Editing a minibinder against a SnoaL-like protein

The target was a bacterial SnoaL-like domain-containing protein.

Target sequence: MLKELTERYIKVFGEKDLNSVSLLFDDDFVLEDPIVKRVEGKSKSLEIVKNIFNSCDKLSFSAKNIYMEDDITIIEFVLVLDKQRLEGVDIIKWENEKMKELRAYLDIPKG

Starting binder sequence: MTVEEMYEEMAELFKEVEAEGIKIPEKLIEQLEYMKELYEEAEETGDEEVEEKVEATYYSLKLLLYVHLRWYRRNQ

Backbone model:
Amino acid sequence: MLKELTERYIKVFGEKDLNSVSLLFDDDFVLEDPIVKRVEGKSKSLEIVKNIFNSCDKLSFSAKNIYMEDDITIIEFVLVLDKQRLEGVDIIKWENEKMKELRAYLDIPKG
Amino acid sequence: MTVEEMYEEMAELFKEVEAEGIKIPEKLIEQLEYMKELYEEAEETGDEEVEEKVEATYYSLKLLLYVHLRWYRRNQ
């Protein structure tokens, strides 16, 4: 179900598996990050992911929690790019077992 | 924004960061150089796919530099 698909996204992203990430994105996928911008289109978003993968030697992506409601999953994540640790929230809208939208809220402090 | 403006904004931001004495990772400097090649190609060819890569690289560099600055400030 959507939890397993979300876990698959986490796994393949953490493996730097761009092709497997691509298979999860809808053709009209939208990536939104209130810090950097809204990115419309699967090809642009995949280029961003590729650039993230190429920015580091070691990538770790994991979930502290996964929440689900209807067609939405939410990842409380930890992302590590080499020595740089980042926490945040990904809100993913699903349609036909593909990601339609991901809204990322990065650098969320504890407490 | 034009692809040239995107590159120029990012290059200026990198200069500002370096002027503050903050060392930028080599892989990010390499991505900025790649972005320069892309925008020049986009201007020469008008290729929409190349323009999309410039835009994507603009956003990814903004994010990656933000993450680096946050890390740098926490470890100083």
């Amino acid at each position: 179900m959507l939890k397993e698909l979300t876990e698959r996204y986490i796994k393949v992203f953490g493996e730097k598996d761009l092709n497997s990430v691509s298979l999860l994105f809808d053709d009209d996928f939208v990536l939104e990050d209130p810090i950097v911008k809204r990115v419309e289109g699967k090809s642009k978003s995949l280029e961003i992911v590729k650039n993230i993968f190429n920015s580091c030697d070691k990538l770790s992506f994991s979930a502290k929690n996964i929440y689900m409601e209807d067609d939405i999953t939410i990842i409380e994540f930890v992302l590590v790019l080499d020595k740089q640790r980042l926490e945040g929230v990904d809100i993913i809208k699903w349609e036909n077992e593909k990601m339609k939208e991901l809204r990322a809220y990065l650098d969320i402090p504890k407490g | 924004m034009t692809v040239e403006e995107m590159y120029e904004e990012m290059a200026e931001l990198f200069k500002e960061v370096e002027a503050e004495g903050i060392k930028i990772p080599e892989k990010l400097i390499e991505q900025l150089e790649y972005m320069k090649e892309l925008y020049e190609e986009a201007e020469e060819t008008g290729d929409e796919e190349v323009e999309e890569k410039v835009e994507a690289t603009y956003y990814s560099l903004k994010l990656l530099l933000y993450v680096h600055l946050r890390w740098y400030r926490r470890n100083q």

All structures and binding changes here came from a computational model that scored predicted interfaces, not from measurement.

The first step made the edit E55->R in the binder's third helix, where the glutamate formed a salt bridge with target K44. The edit was predicted to weaken binding greatly. The arginine found no stable partner, and binder H68 and R70 lost hydrogen bonds farther along the helix. Replacing a negative charge with a positive one beside a lysine probably turned attraction into repulsion.

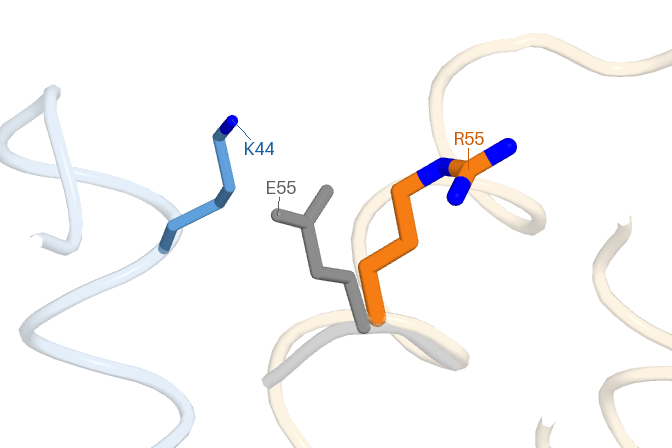
E55->R beside target K44, with the old side chain gray, the new one orange and target residues blue. Each close-up shows one of several predicted models, with close polar atoms joined by dashes; only those that persist from model to model count as bonds in the text.

Returning to the starting design, the second step combined K27->I and R70->M. Binder K27, in the second helix, touched target S55 and paired with D57, while binder R70 touched target L86, paired with D107 and hydrogen-bonded to the R85 backbone. The result was far inferior by the score. The isoleucine retained only target S55, and the methionine lay against I108. Neither could form a salt bridge, but the cost could not be divided between them.

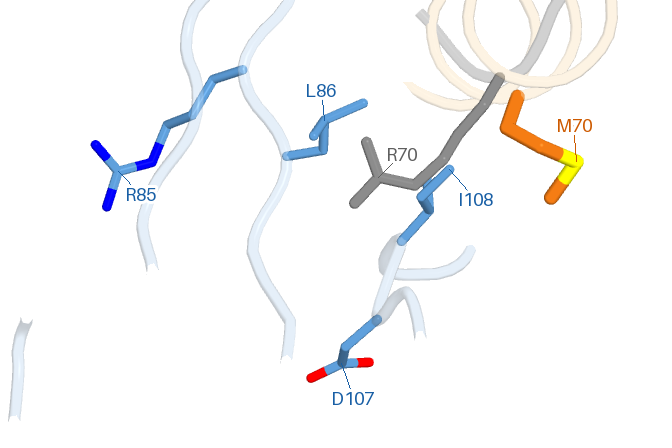
R70->M with target R85, L86, D107 and I108.

Next came A56->W, at a third-helix alanine resting against target E47. This design was predicted to bind much more weakly. The model could not place it reliably, so no contacts could be read, although the bulky indole may simply not have fitted.

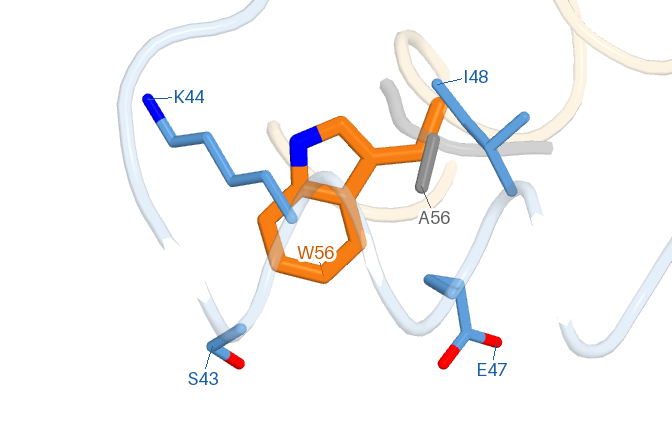
A56->W with target S43, K44, E47 and I48.

The edit A56->Y replaced the same alanine, again starting from its contact with target E47. Predicted binding weakened sharply. The tyrosine reached target V39, K44, E47 and I48, but binder E52 and K53 lost contacts and the salt bridge from E55 broke. The ring seemed to gain its contacts by displacing its neighbors.

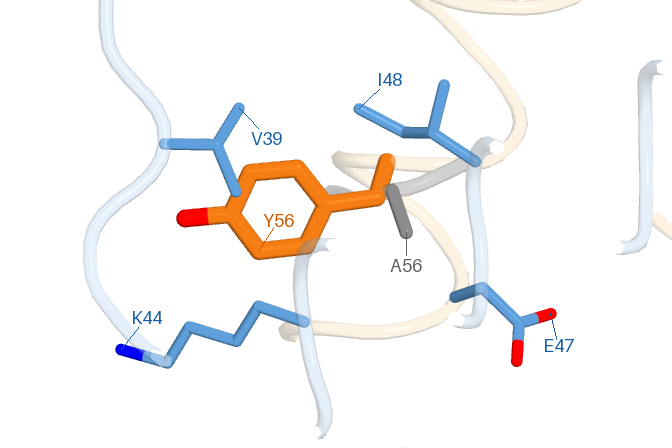
A56->Y with target V39, K44, E47 and I48.

With A56->R, the methyl group facing target E47 became a long, positive side chain. By the score, this was far inferior to the starting design. Arginine touched the same residues as tyrosine but formed no salt bridge with E47. Binder E52 took over from E55 in pairing with target K44, and binder K53 lost its contact, again suggesting crowding.

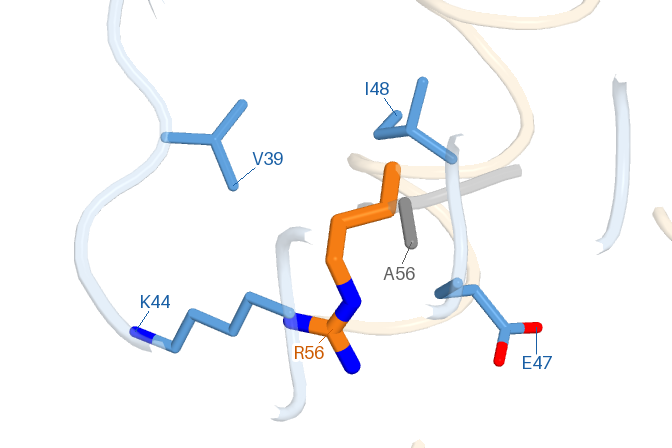
A56->R with target V39, K44, E47 and I48.

The sixth step, K27->E, reversed the charge of the binder lysine that touched target S55 and paired with D57. It was predicted to weaken binding. The glutamate still met S55, but lost the salt bridge and sat near the like charge of target D82. This acidic neighborhood probably suited a positive side chain better.

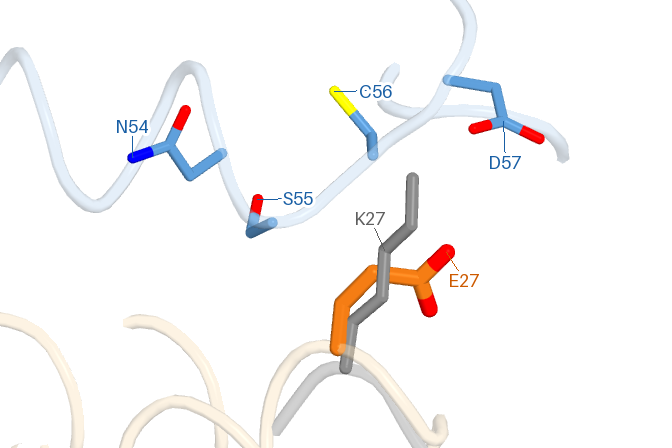
K27->E with target N54, S55, C56 and D57.

The edit A56->E put an acid in place of the alanine next to target E47. The design was predicted to bind far more weakly. The glutamate touched target K44 and E47, while binder Q31 and T57 lost contacts with target N51. Since aromatic, positive and negative replacements had all fared badly, size was the likeliest common cause.

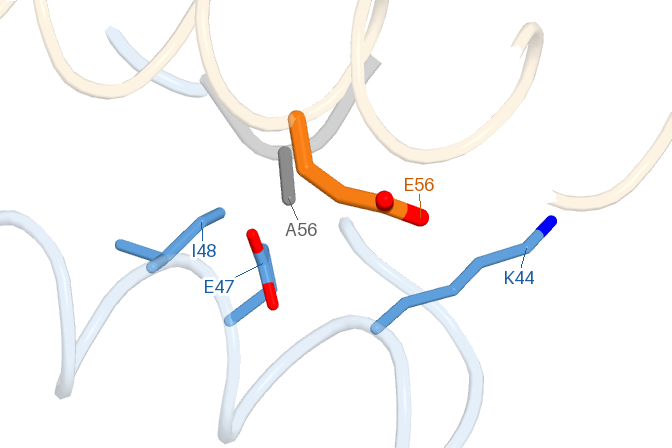
A56->E with target K44, E47 and I48.

In S60->N, the edited third-helix serine had sat against target I48 and N51 and hydrogen-bonded to the latter. The outcome was far inferior by the score, and the model gave no dependable arrangement of the complex. Asparagine can also form hydrogen bonds, so its extra bulk was a plausible problem, though no contacts were available to confirm this.

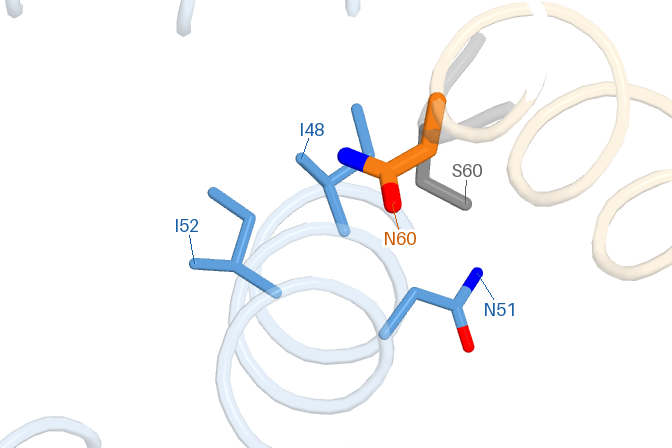
S60->N with target I48, N51 and I52.

The ninth step made Q31->D in the second helix, where glutamine lay against target N51 and hydrogen-bonded to its backbone. A large weakening of binding was predicted. Aspartate made no lasting contact, and binder T57 also lost its bond to N51. Being shorter and unable to donate a hydrogen bond, aspartate was probably a poor substitute for the amide.

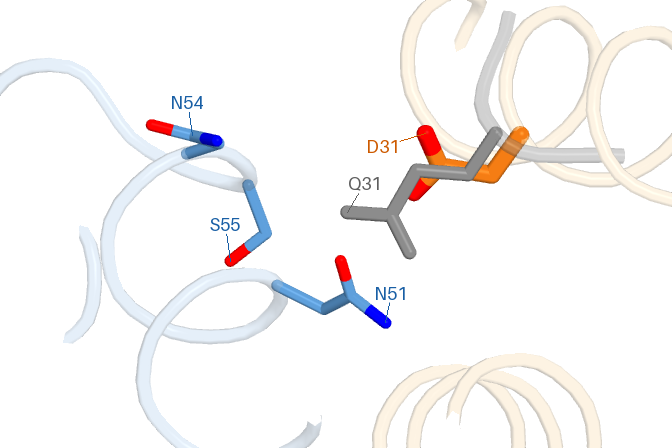
Q31->D with target N51, N54 and S55.

The edit E55->Q removed the charge from the binder's salt-bridge partner for target K44. Predicted binding was essentially unchanged, and the starting design remained the current lead. Glutamine hydrogen-bonded to K44 instead. Taken with the arginine result, this suggested that the lysine needed a hydrogen-bond acceptor opposite it, but not necessarily a negative charge.

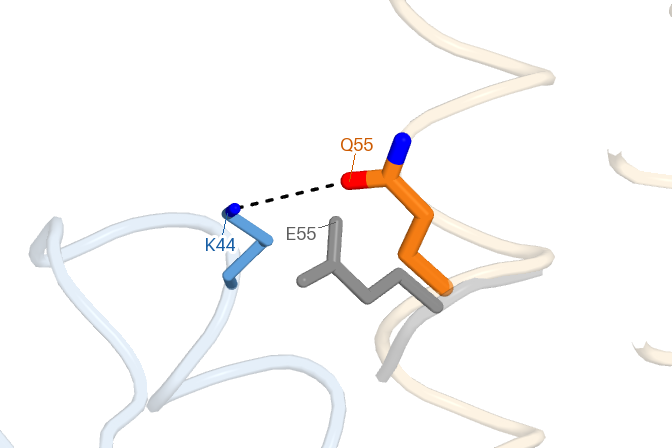
E55->Q with target K44.

Then R70->Y replaced the binder arginine that engaged target L86, D107 and the R85 backbone. The two designs were about level by the score, so the edit was not kept. Tyrosine gave up those contacts and settled against target I108 and P109. Packing on this nonpolar loop may have offset the loss, indicating that the salt bridge from position 70 was dispensable.

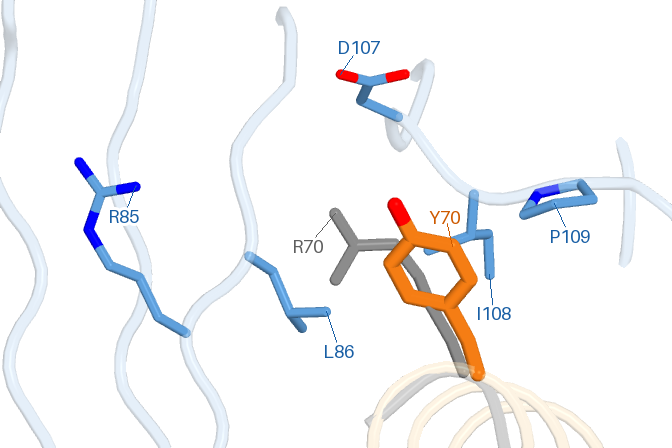
R70->Y with target R85, L86, D107, I108 and P109.

The edit Q31->N shortened the binder side chain that bonded to the backbone of target N51. It was predicted to weaken binding severely. Asparagine only grazed N51, and binder H68 and R70 lost hydrogen bonds elsewhere. Because the amide was preserved, this result and the aspartate result together pointed to reach as the likely requirement.

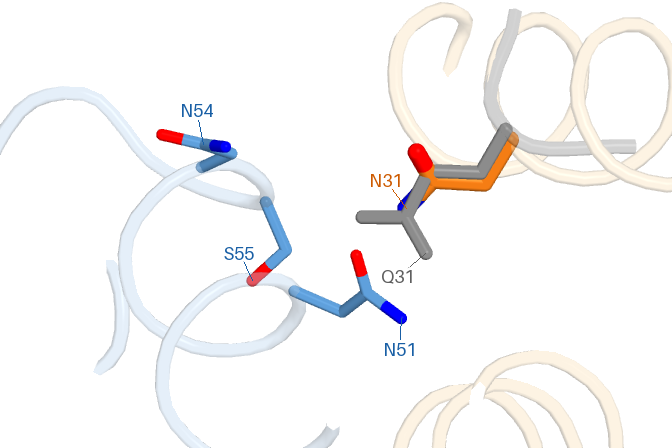
Q31->N with target N51, N54 and S55.

The thirteenth step, L28->M, changed a second-helix leucine that just brushed target S55. The design was inferior by the score. Methionine had no consistent target contact, and binder L63 and R70 lost touch with target L106 and L86, respectively. The local contacts did not explain these distant losses.

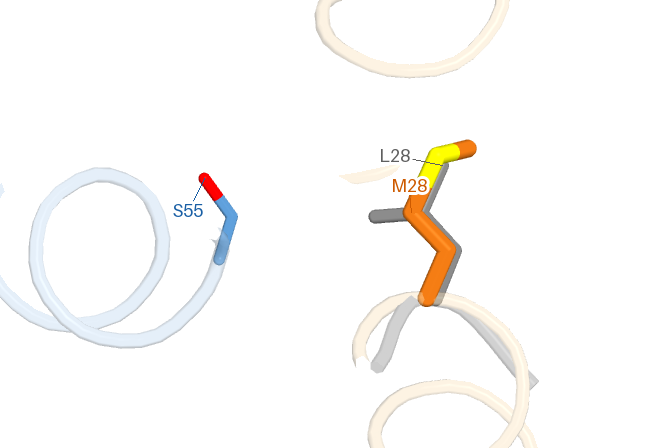
L28->M with target S55.

With L64->Q, a third-helix leucine lying against target S55 became polar. Much weaker binding was predicted. Glutamine kept the contact and added a hydrogen bond to S55, but binder Y59 lost target V39 and I48, and binder H68 lost its bond to Q84. The new bond probably could not repay the cost of putting a polar group where a hydrophobic one had fitted.

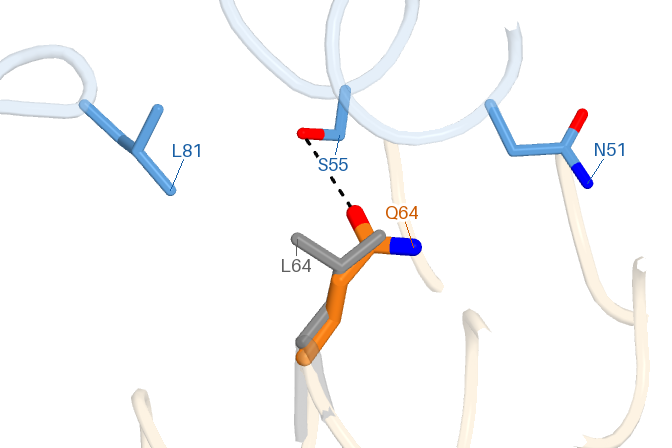
L64->Q with target N51, S55 and L81.

The next step paired Y66->H with R70->K in the third helix. The binder tyrosine rested on target I35, and the arginine engaged R85, L86 and D107. This design was superior by the score and became the current lead, carrying both edits forward. Histidine stayed on I35, while lysine kept the D107 salt bridge and touched I108. The smaller side chains may have fitted more easily, but some other contacts disappeared, and neither edit could be credited alone.

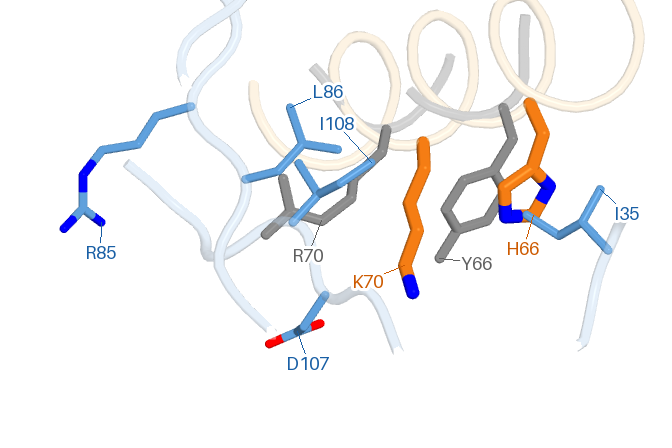
R70->K and Y66->H with target I35, R85, L86, D107 and I108.

On this new lead, L28->W enlarged the binder leucine at the fringe of target S55. The edit was predicted to weaken binding greatly. Tryptophan lay against S55 and hydrogen-bonded to its backbone, but binder Q31 no longer packed against target N51, nor binder E55 against K44. As methionine had also fared worse, leucine's shape may have helped position the binder's helices.

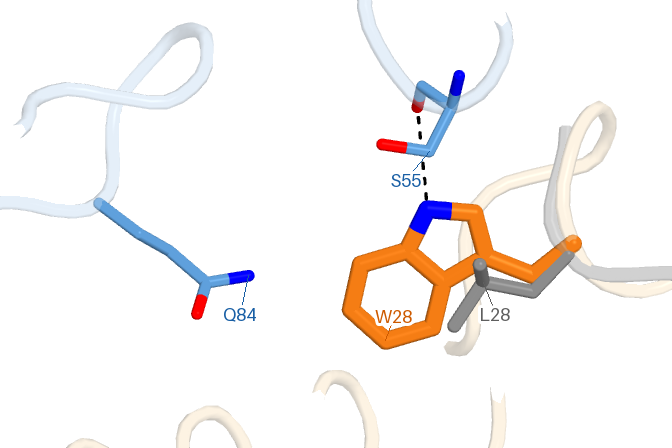
L28->W with target S55 and Q84.

The seventeenth step joined T57->N and W71->V, both in the third helix. In the current lead, the threonine hydrogen-bonded to target N51 and the tryptophan touched target Q84. The pair was far inferior by the score. Both replacements kept those contacts, yet binder E52, K53 and E55 lost contacts with target S43, E47 and K44. The helix may have shifted, but the responsible edit could not be identified.

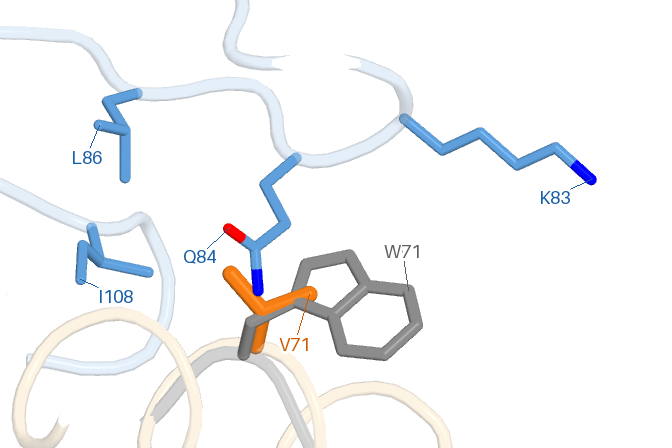
W71->V with target K83, Q84, L86 and I108.

The edit Y59->L changed a third-helix tyrosine that touched target V36 and V39 in the current lead. The design was predicted to bind more tightly and became the current lead. Leucine kept V36 and exchanged V39 for I48, although binder H68 lost a hydrogen bond to target Q84. A compact, wholly nonpolar side chain probably fitted this aliphatic patch better than a ring bearing a hydroxyl.

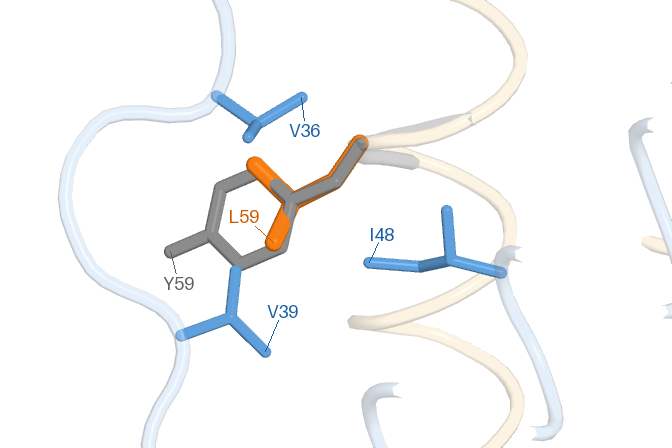
Y59->L with target V36, V39 and I48.

The nineteenth step combined L64->E and R74->H. The binder leucine now touched target I52 and S55, while the arginine, near the binder's end, paired with target D107 and bonded to the I108 backbone. The edits were predicted to weaken binding and were not kept. Glutamate lost I52, histidine touched only target K110, and binder W71 lost its hold on K83. Losing either the hydrophobic contact or the salt bridge could have contributed.

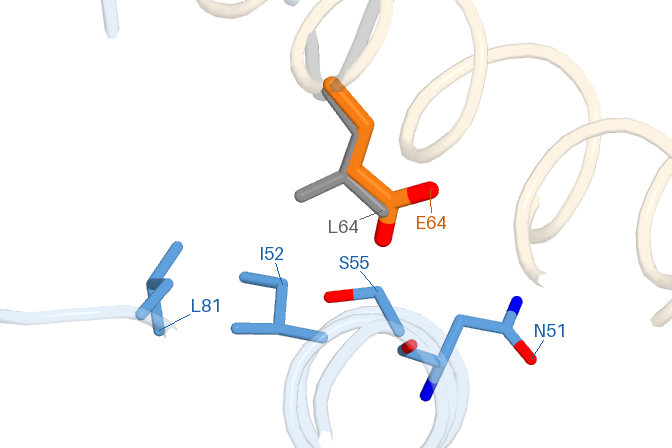
L64->E with target N51, I52, S55 and L81.

The best design overall came from the eighteenth step and carried Y59->L, Y66->H and R70->K. It was far superior to the start by the score, and its interface was predicted with confidence.

Final binder sequence: MTVEEMYEEMAELFKEVEAEGIKIPEKLIEQLEYMKELYEEAEETGDEEVEEKVEATYLSLKLLLHVHLKWYRRNQ

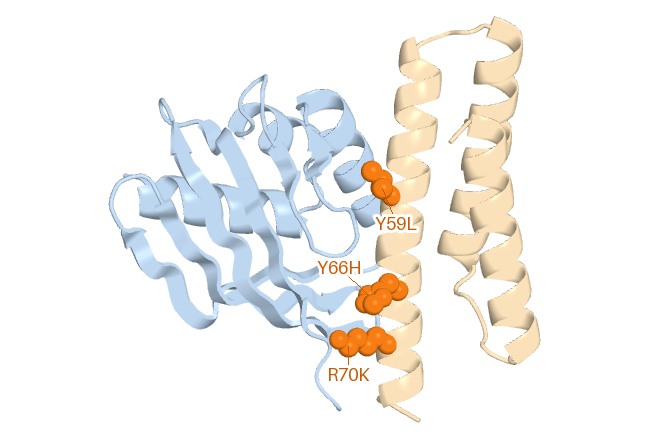
The final complex, with the target pale blue, the binder pale orange and side chains that differ from the start shown as orange spheres.

The predictions favored a binder whose third helix lay close against the target, with small side chains at the tightest spots: A56 against target E47, and S60 against I48 and N51. Around them, they favored leucine at binder position 59 for target V36 and I48, and at 64 for I52 and S55. Binder L63 and H66 covered target I35, V67 met L86, and W71 lay along K83, Q84 and I108, although their individual contributions were not isolated.

Among the polar contacts, the predictions favored a positive residue at binder position 27 near target D57, a full-length glutamine at 31 for the N51 backbone, and glutamate or glutamine at 55 for K44. Binder T57 added a hydrogen bond to target N51. Position 70 accepted arginine, tyrosine or, alongside H66, lysine. In the final model that lysine rested on target I108, while binder R74 supplied the salt bridge to D107.

The predictions argued against enlarging binder positions 56 or 60, shortening 31, replacing L28 with methionine or tryptophan, making 64 polar, and placing like charges together at 27 or 55. Above all, they favored side chains that fitted without disturbing their neighbors, since several edits gained contacts locally and still weakened predicted binding.